A minibinder against a thioredoxin domain-containing protein

The starting design is a helical minibinder of 72 residues that rests its first and third helices against a thioredoxin domain-containing protein. Every structure and outcome described here is computed, and none comes from measurement.

Target sequence: MKKLIAIILAGALIWAGVNFYNTKKEEKERKAKQAELQEKEVLPQVGFKAPNITLKGLDGKLYSLNDAKGKPYVINFWASWCGPCEMEAPDLVRLYDKYKKDVEIFAVNATIGDPVQEASAFADRHGFKFPVLLDMDGVAGLDYKVFSLPTTFFVNKDGIIVDQARGVLPPDQLEEKFKKIIEN

Starting design: QDIANDPEFRALMLDLYYMFMRNRASAEEMAAYINENFTPEQKEAFLREYGAMFYHSRRGPAFFEELRRLIQ

Folding the sequences together gives this model.
Amino acid sequence: MKKLIAIILAGALIWAGVNFYNTKKEEKERKAKQAELQEKEVLPQVGFKAPNITLKGLDGKLYSLNDAKGKPYVINFWASWCGPCEMEAPDLVRLYDKYKKDVEIFAVNATIGDPVQEASAFADRHGFKFPVLLDMDGVAGLDYKVFSLPTTFFVNKDGIIVDQARGVLPPDQLEEKFKKIIEN
Amino acid sequence: QDIANDPEFRALMLDLYYMFMRNRASAEEMAAYINENFTPEQKEAFLREYGAMFYHSRRGPAFFEELRRLIQ
């Protein structure tokens, strides 16, 4: 009786140990596969390749995010009726003037719900010198899953989203994110 | 290609996006549109692909929970 119980307990411990080892191995393999897929995958999330946007600008030219390849860029989603966007605009202009040699800015207007004339007046009032892209059909906003404004994505030279901001940032935090994509 | 990239589903999602972003549609209004126009597979795709975004939107979890409850 006592020896049989000991054999059963030893078998249970061995089974538990094998199960634990296999579970940890599977978890490690799953995490490694997810990391590889994350590096290859295009998603509007930090750690993934930025989805491409191709839109007509206020100036009538066609712009694509792929035109910035080899250079970091910022994607800012905004609208003229957006009060927080009004608050952030001067800081974007100042930082563009400071970093434009090293960083591109693509200002994507939510034109699906923002008349082009009002978007143009906003851009003129704030002195936007970076491209203003018109998302007339909402495809860019939907593809980037932008459900609040402003929303800003920070993309490094390799096309990877390294940071994202929903809402307006203090100027020093906004500048830190510009420096981050220049450094990385 | 899965249903998330189907042109019909994308067109429906653009309508919902307009309703949400510009029209300030209620959860009831959005659910009515979904119930009238989405197939069961499209409803499942909507919840899978966009549920978290609505949950974390400015209208918050309560809006999403009401929307989800009203989708048949």

On the binder's first helix, R10, M13 and L14 meet a target helix bearing V139, L142 and D143, while Y18 and R22 reach the target loop at I112 and G113. Binder Y17 lies across target L142 and F147. That phenylalanine, part of another target loop, is also surrounded by binder F20, by Y50, M53 and F54 of the third helix, and by S57 in the loop that follows. Each trial makes substitutions in the baseline, the best binder so far.

Trial 1 makes L14->I/F54->Y. Binder L14 touches target V139 and L142, and F54 touches target F147. It seems from the prediction that this pair is highly unfavorable to binding, and the baseline stays. The variant cannot be placed on the target with confidence, so there are no contacts to explain the loss or assign it to either substitution.

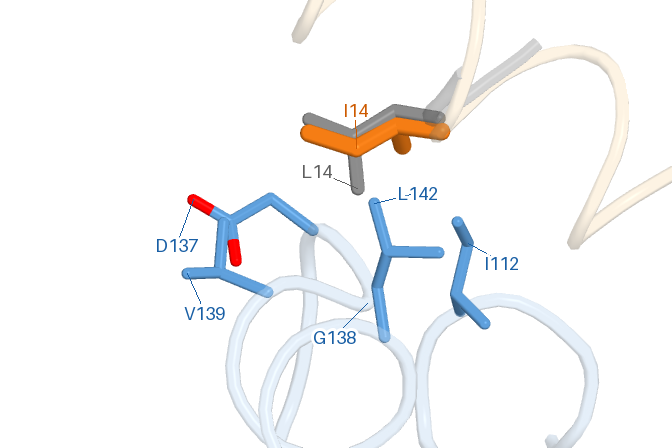
L14->I beside target I112, V139 and L142, with the old side chain in gray, the new one in orange and target residues in blue. These views use one predicted model apiece and draw its polar contacts as dashes; some don't hold up in repeat predictions, and the text doesn't count them.

Trial 2 makes Y18->R, where the first-helix tyrosine leans on target I112. In silico, the variant's affinity improves greatly over the baseline, and the substitution is carried forward. The arginine still lies against I112, and binder R22 gains a hydrogen bond to that residue's backbone. Arginine's hydrocarbon stem may supply the packing of the ring while letting the helix settle better against the loop.

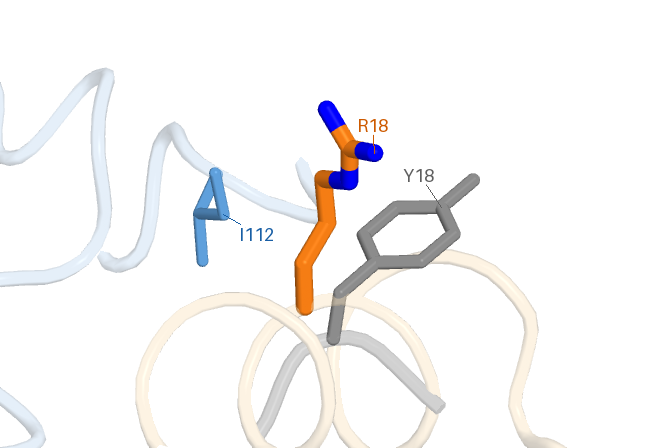
Y18->R beside target I112.

Trial 3 makes A52->E/M53->P in the third helix. A52 has no lasting contact, while M53 touches target K145 and F147. With this pair, the binder is predicted to hold the target much more firmly, and the variant becomes the baseline. E52 forms a salt bridge with target R166, and P53 keeps the methionine's partners. Binder H56 now also meets R166, and binder R58 makes a main-chain hydrogen bond with the backbone of target F147. Charge pairing and a helix end reshaped by proline could both contribute, but their shares cannot be separated.

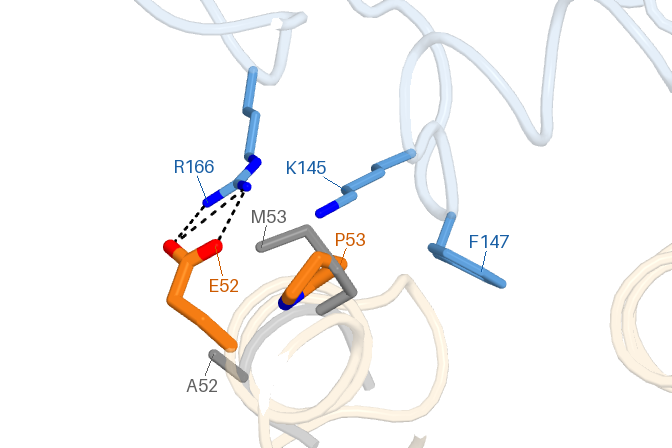
A52->E/M53->P with target K145, F147 and R166.

Trial 4 makes H56->Q/S57->G, where the third helix gives way to a loop. H56 rests on target R166, and S57 on target F147. In silico, these substitutions should lower affinity for the target, and they are dropped. Q56 only grazes target S148 and R166, and G57 only grazes F147 and S148. Weaker packing is a likely cause, and glycine may also loosen the loop.

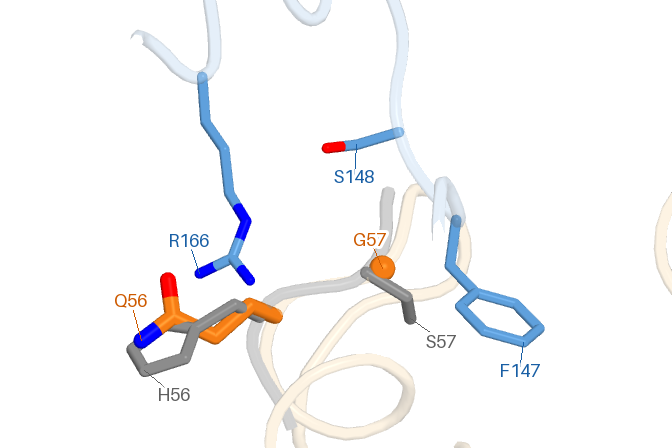
H56->Q/S57->G with target F147, S148 and R166.

Trial 5 makes R10->S/Y50->W. R10 forms a salt bridge with target D143, and Y50 covers target L142, K145 and F147. Modelled in the baseline, the pair seems strongly unfavorable to binding. S10 loses the bridge and merely brushes L142, W50 keeps the tyrosine's partners, and binder Y17 loses a contact it has in the baseline with target I112. The missing charge pair is a plausible cause, though the larger ring may also shift the fit.

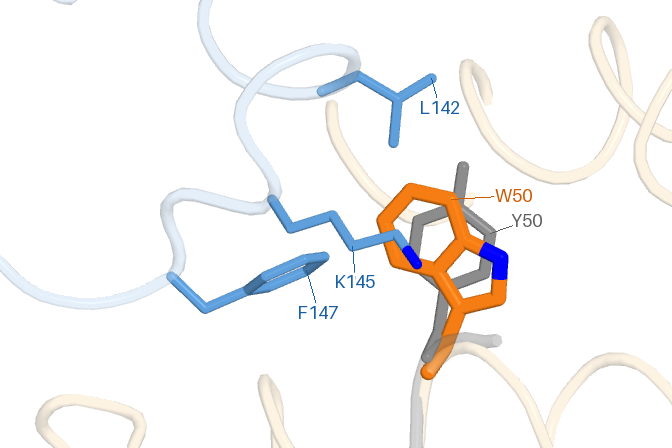
Y50->W with target L142, K145 and F147.

Trial 6 makes F20->M, replacing a first-helix ring that lies against target F147. The variant's computed affinity declines relative to the baseline. Methionine still reaches F147, but binder Y17 parts from target I112. A flexible chain probably supports the target's ring less well than another flat, rigid ring does.

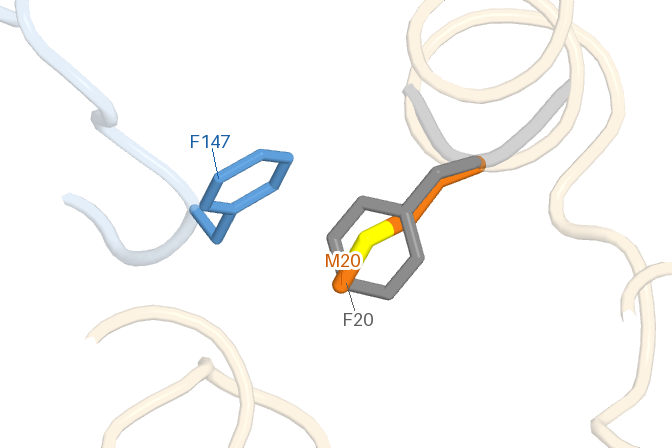
F20->M beside target F147.

Trial 7 makes R22->I, at a first-helix position touching target G113. With this substitution, the binder is expected to hold the target less firmly. The isoleucine settles against target I112 instead, and binder Y17 no longer packs against target V146. A short, branched residue here may nudge the helix enough to disturb contacts farther along it.

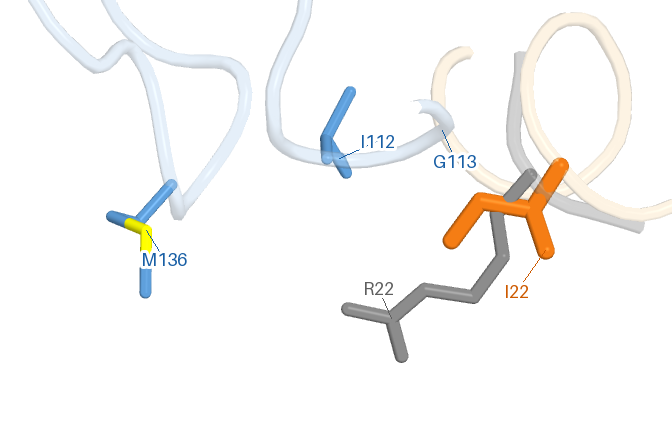
R22->I with target I112, G113 and M136.

Trial 8 makes M13->I, where the first-helix methionine rests on target L142. In silico, this should lower affinity sharply. Isoleucine also touches L142, and binder Y17 loses target I112, but that loss accompanies the milder effect of F20->M too, so the contacts do not explain the size of the drop. Branching next to the backbone may fit poorly where a slender chain can adapt.

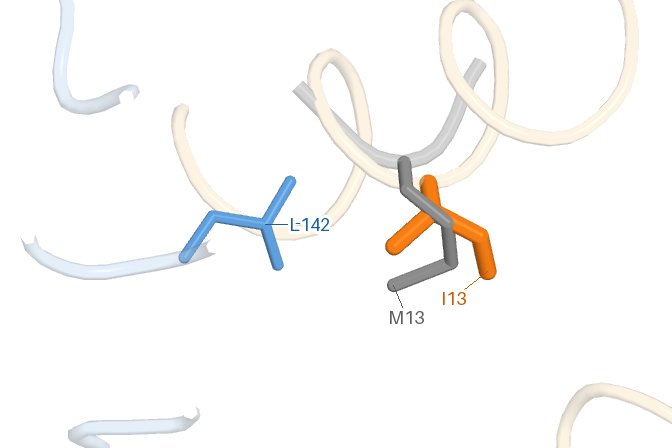
M13->I beside target L142.

Trial 9 makes F20->L/M21->V. In the baseline these first-helix neighbors touch target F147 and I112, respectively. It seems from the model that the pair is very unfavorable to binding. Both new residues keep those partners, yet binder Y17 loses its packing with target I112 and V146, and binder R58 loses its backbone bond to F147. Shorter side chains may reach the same partners only by pulling the rest of the interface out of place.

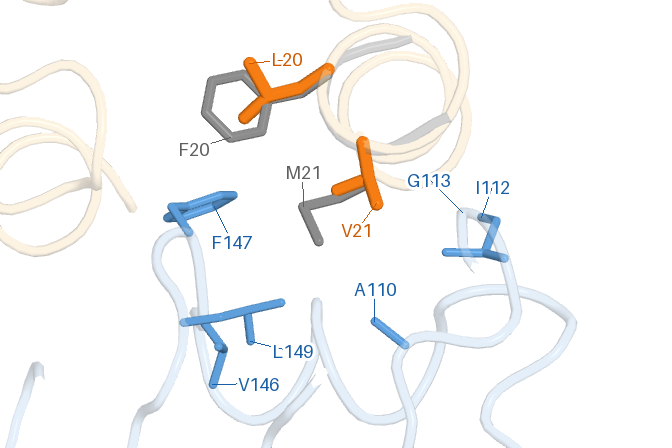
F20->L/M21->V with target I112, V146, F147 and nearby loop residues.

Trial 10 makes M21->S/Y50->Q. M21 lies against target I112, and Y50 against target L142, K145 and F147. In silico, affinity falls far below that of the baseline. S21 scarcely reaches I112, and Q50 trades broad packing for a hydrogen bond to K145. Binder E49 loses its salt bridge to that lysine, and binder Y17 loses packing with target I112 and V146. The new polar contact apparently cannot repay the loss of nonpolar surface and charge pairing.

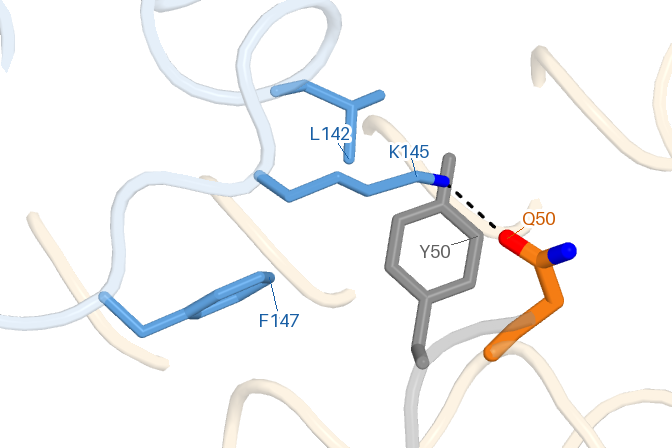
Y50->Q with target L142, K145 and F147.

Trial 11 makes F54->L/R58->S. F54 touches target F147, while loop residue R58 lies against target W81 and S148 and bonds backbone to backbone with F147. With this pair, the binder is predicted to hold the target more firmly, and both substitutions enter the baseline. L54 still meets F147. S58 gives up W81 but keeps S148 and the main-chain bond, and adds a hydrogen bond to the F147 backbone. The small hydroxyl side chain may fasten the two loops together, although leucine could share the credit.

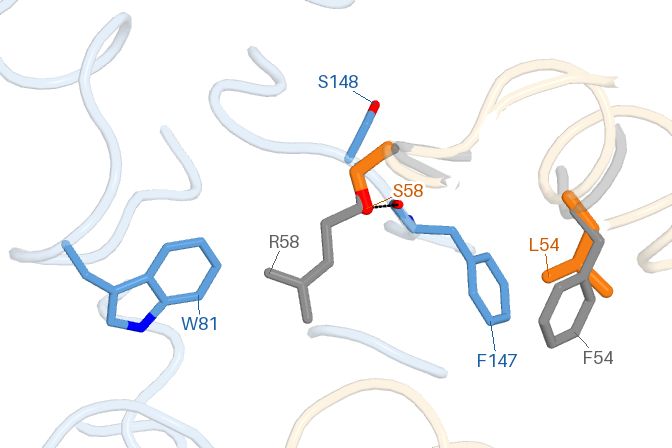
F54->L/R58->S with target W81, F147 and S148.

Trial 12 makes M13->L/Y17->M. M13 touches target L142, while Y17 spans target G138, G141, L142, V146 and F147 and hydrogen-bonds to the V146 backbone. In silico, the pair should greatly reduce affinity. L13 keeps L142, and M17 reaches target I112, L142 and F147, but the glycine contacts and the V146 bond disappear, as does the added bond from binder S58. Methionine probably replaces only part of what tyrosine does, and leucine may carry its own cost.

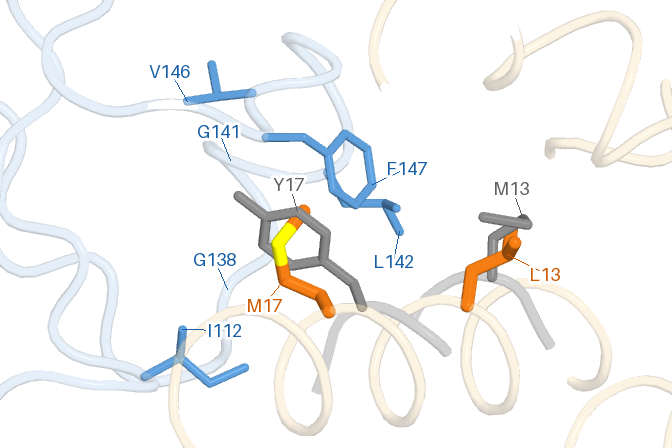
M13->L/Y17->M with target G138, G141, L142, V146 and F147.

Trial 13 makes Y17->E/S57->W, replacing the tyrosine bonded to target V146 and the loop serine that touches target F147. In the model, this combination seems highly unfavorable to binding. E17 lies against target I112 and G138, near the like charge of target D135. W57 meets target F147 and S148 and bonds to the F147 backbone, but binder P53 loses its packing there and S58 its hydrogen bonds. Charge repulsion and a crowded loop may both add to the loss of the tyrosine ring.

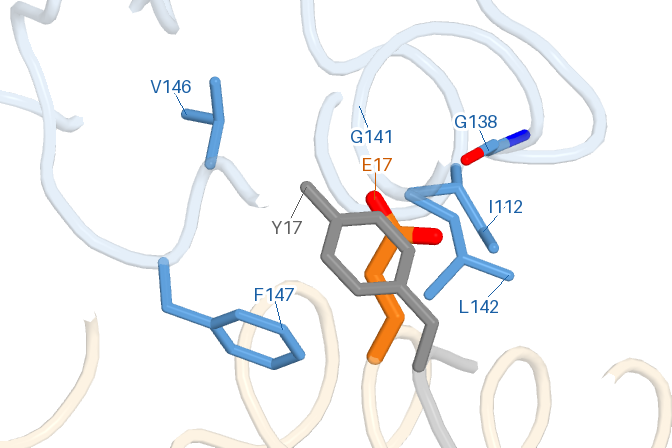
Y17->E with target I112, G138, L142, V146 and F147.

Trial 14 makes Y17->V/F20->Y. Both original rings touch target F147, with Y17 extending to target V146 and the nearby helix. The variant's affinity declines in silico relative to the baseline. V17 retains only target L142 and F147. Y20 keeps its packing and gains a hydrogen bond to the F147 backbone, while binder S58 loses its added bond there. The new hydroxyl may partly offset the smaller residue at position 17, though neither substitution is tested alone.

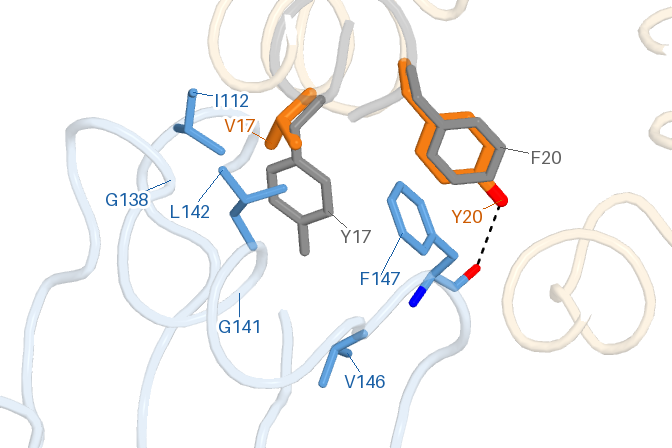
Y17->V/F20->Y with target L142, V146, F147 and neighboring residues.

Trial 15 makes S57->Y, at the loop position resting on target F147. With this substitution, the modelled binder holds the target less firmly. The tyrosine only skims target F147 and S148, and binder S58 loses its hydrogen bonds to the former and its contact with the latter. Tryptophan at position 57 accompanies the same broken bonds, which suggests that a bulky ring displaces the loop.

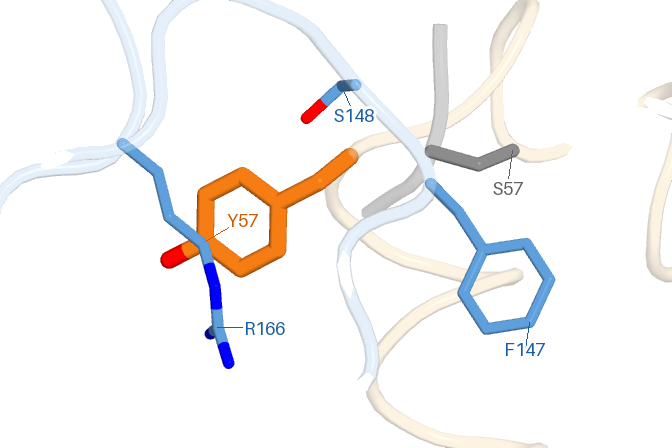
S57->Y with target F147, S148 and R166.

Trial 16 makes Y17->Q, exchanging the ring that spans target G138, G141, L142, V146 and F147. In silico, this should lower affinity by a wide margin. Glutamine preserves the hydrogen bond to the V146 backbone but packs only against F147. Binder M21 also leaves target I112, and binder S58 loses its added bond. The V146 bond therefore appears insufficient without the broad face of the ring.

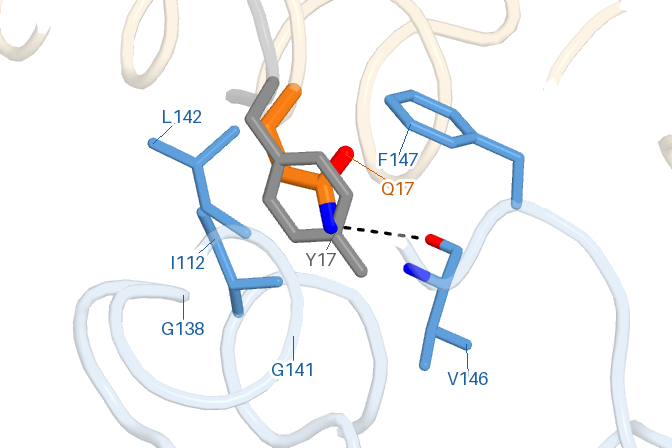
Y17->Q with target G138, G141, L142, V146 and F147.

The best design overall is the trial 11 variant, which carries Y18->R/A52->E/M53->P/F54->L/R58->S. It is predicted to bind far better than the starting design, and its interface is modelled with confidence.

Final design: QDIANDPEFRALMLDLYRMFMRNRASAEEMAAYINENFTPEQKEAFLREYGEPLYHSSRGPAFFEELRRLIQ

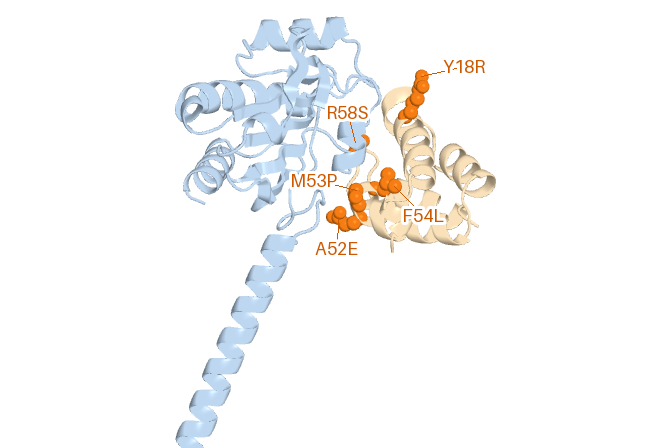
The whole final complex, with the target in pale blue, the binder in pale orange and side chains that differ from the start as orange spheres.

The predictions favor a binder that covers target L142 and F147 with closely fitted nonpolar surface. On the binder, that means tyrosine at 17 for both its ring and its bond to the target backbone, unbranched methionine at 13 and phenylalanine at 20. L14, Y50, P53 and L54 complete the patch, although the evidence for them comes from paired substitutions. Against target I112, the favored design places the long, flexible side chains of R18, M21 and R22.

Around this patch, the predictions favor complementary charges, with binder R10 facing target D143, E49 facing K145, and E52 facing R166 with H56 alongside. They also favor small serines at binder positions 57 and 58, where the loop bonds to the backbone of target F147. They argue against isoleucine at 13 or 22, a smaller or acidic residue at 17, bulky rings at 57, and trading broad packing for a lone polar contact.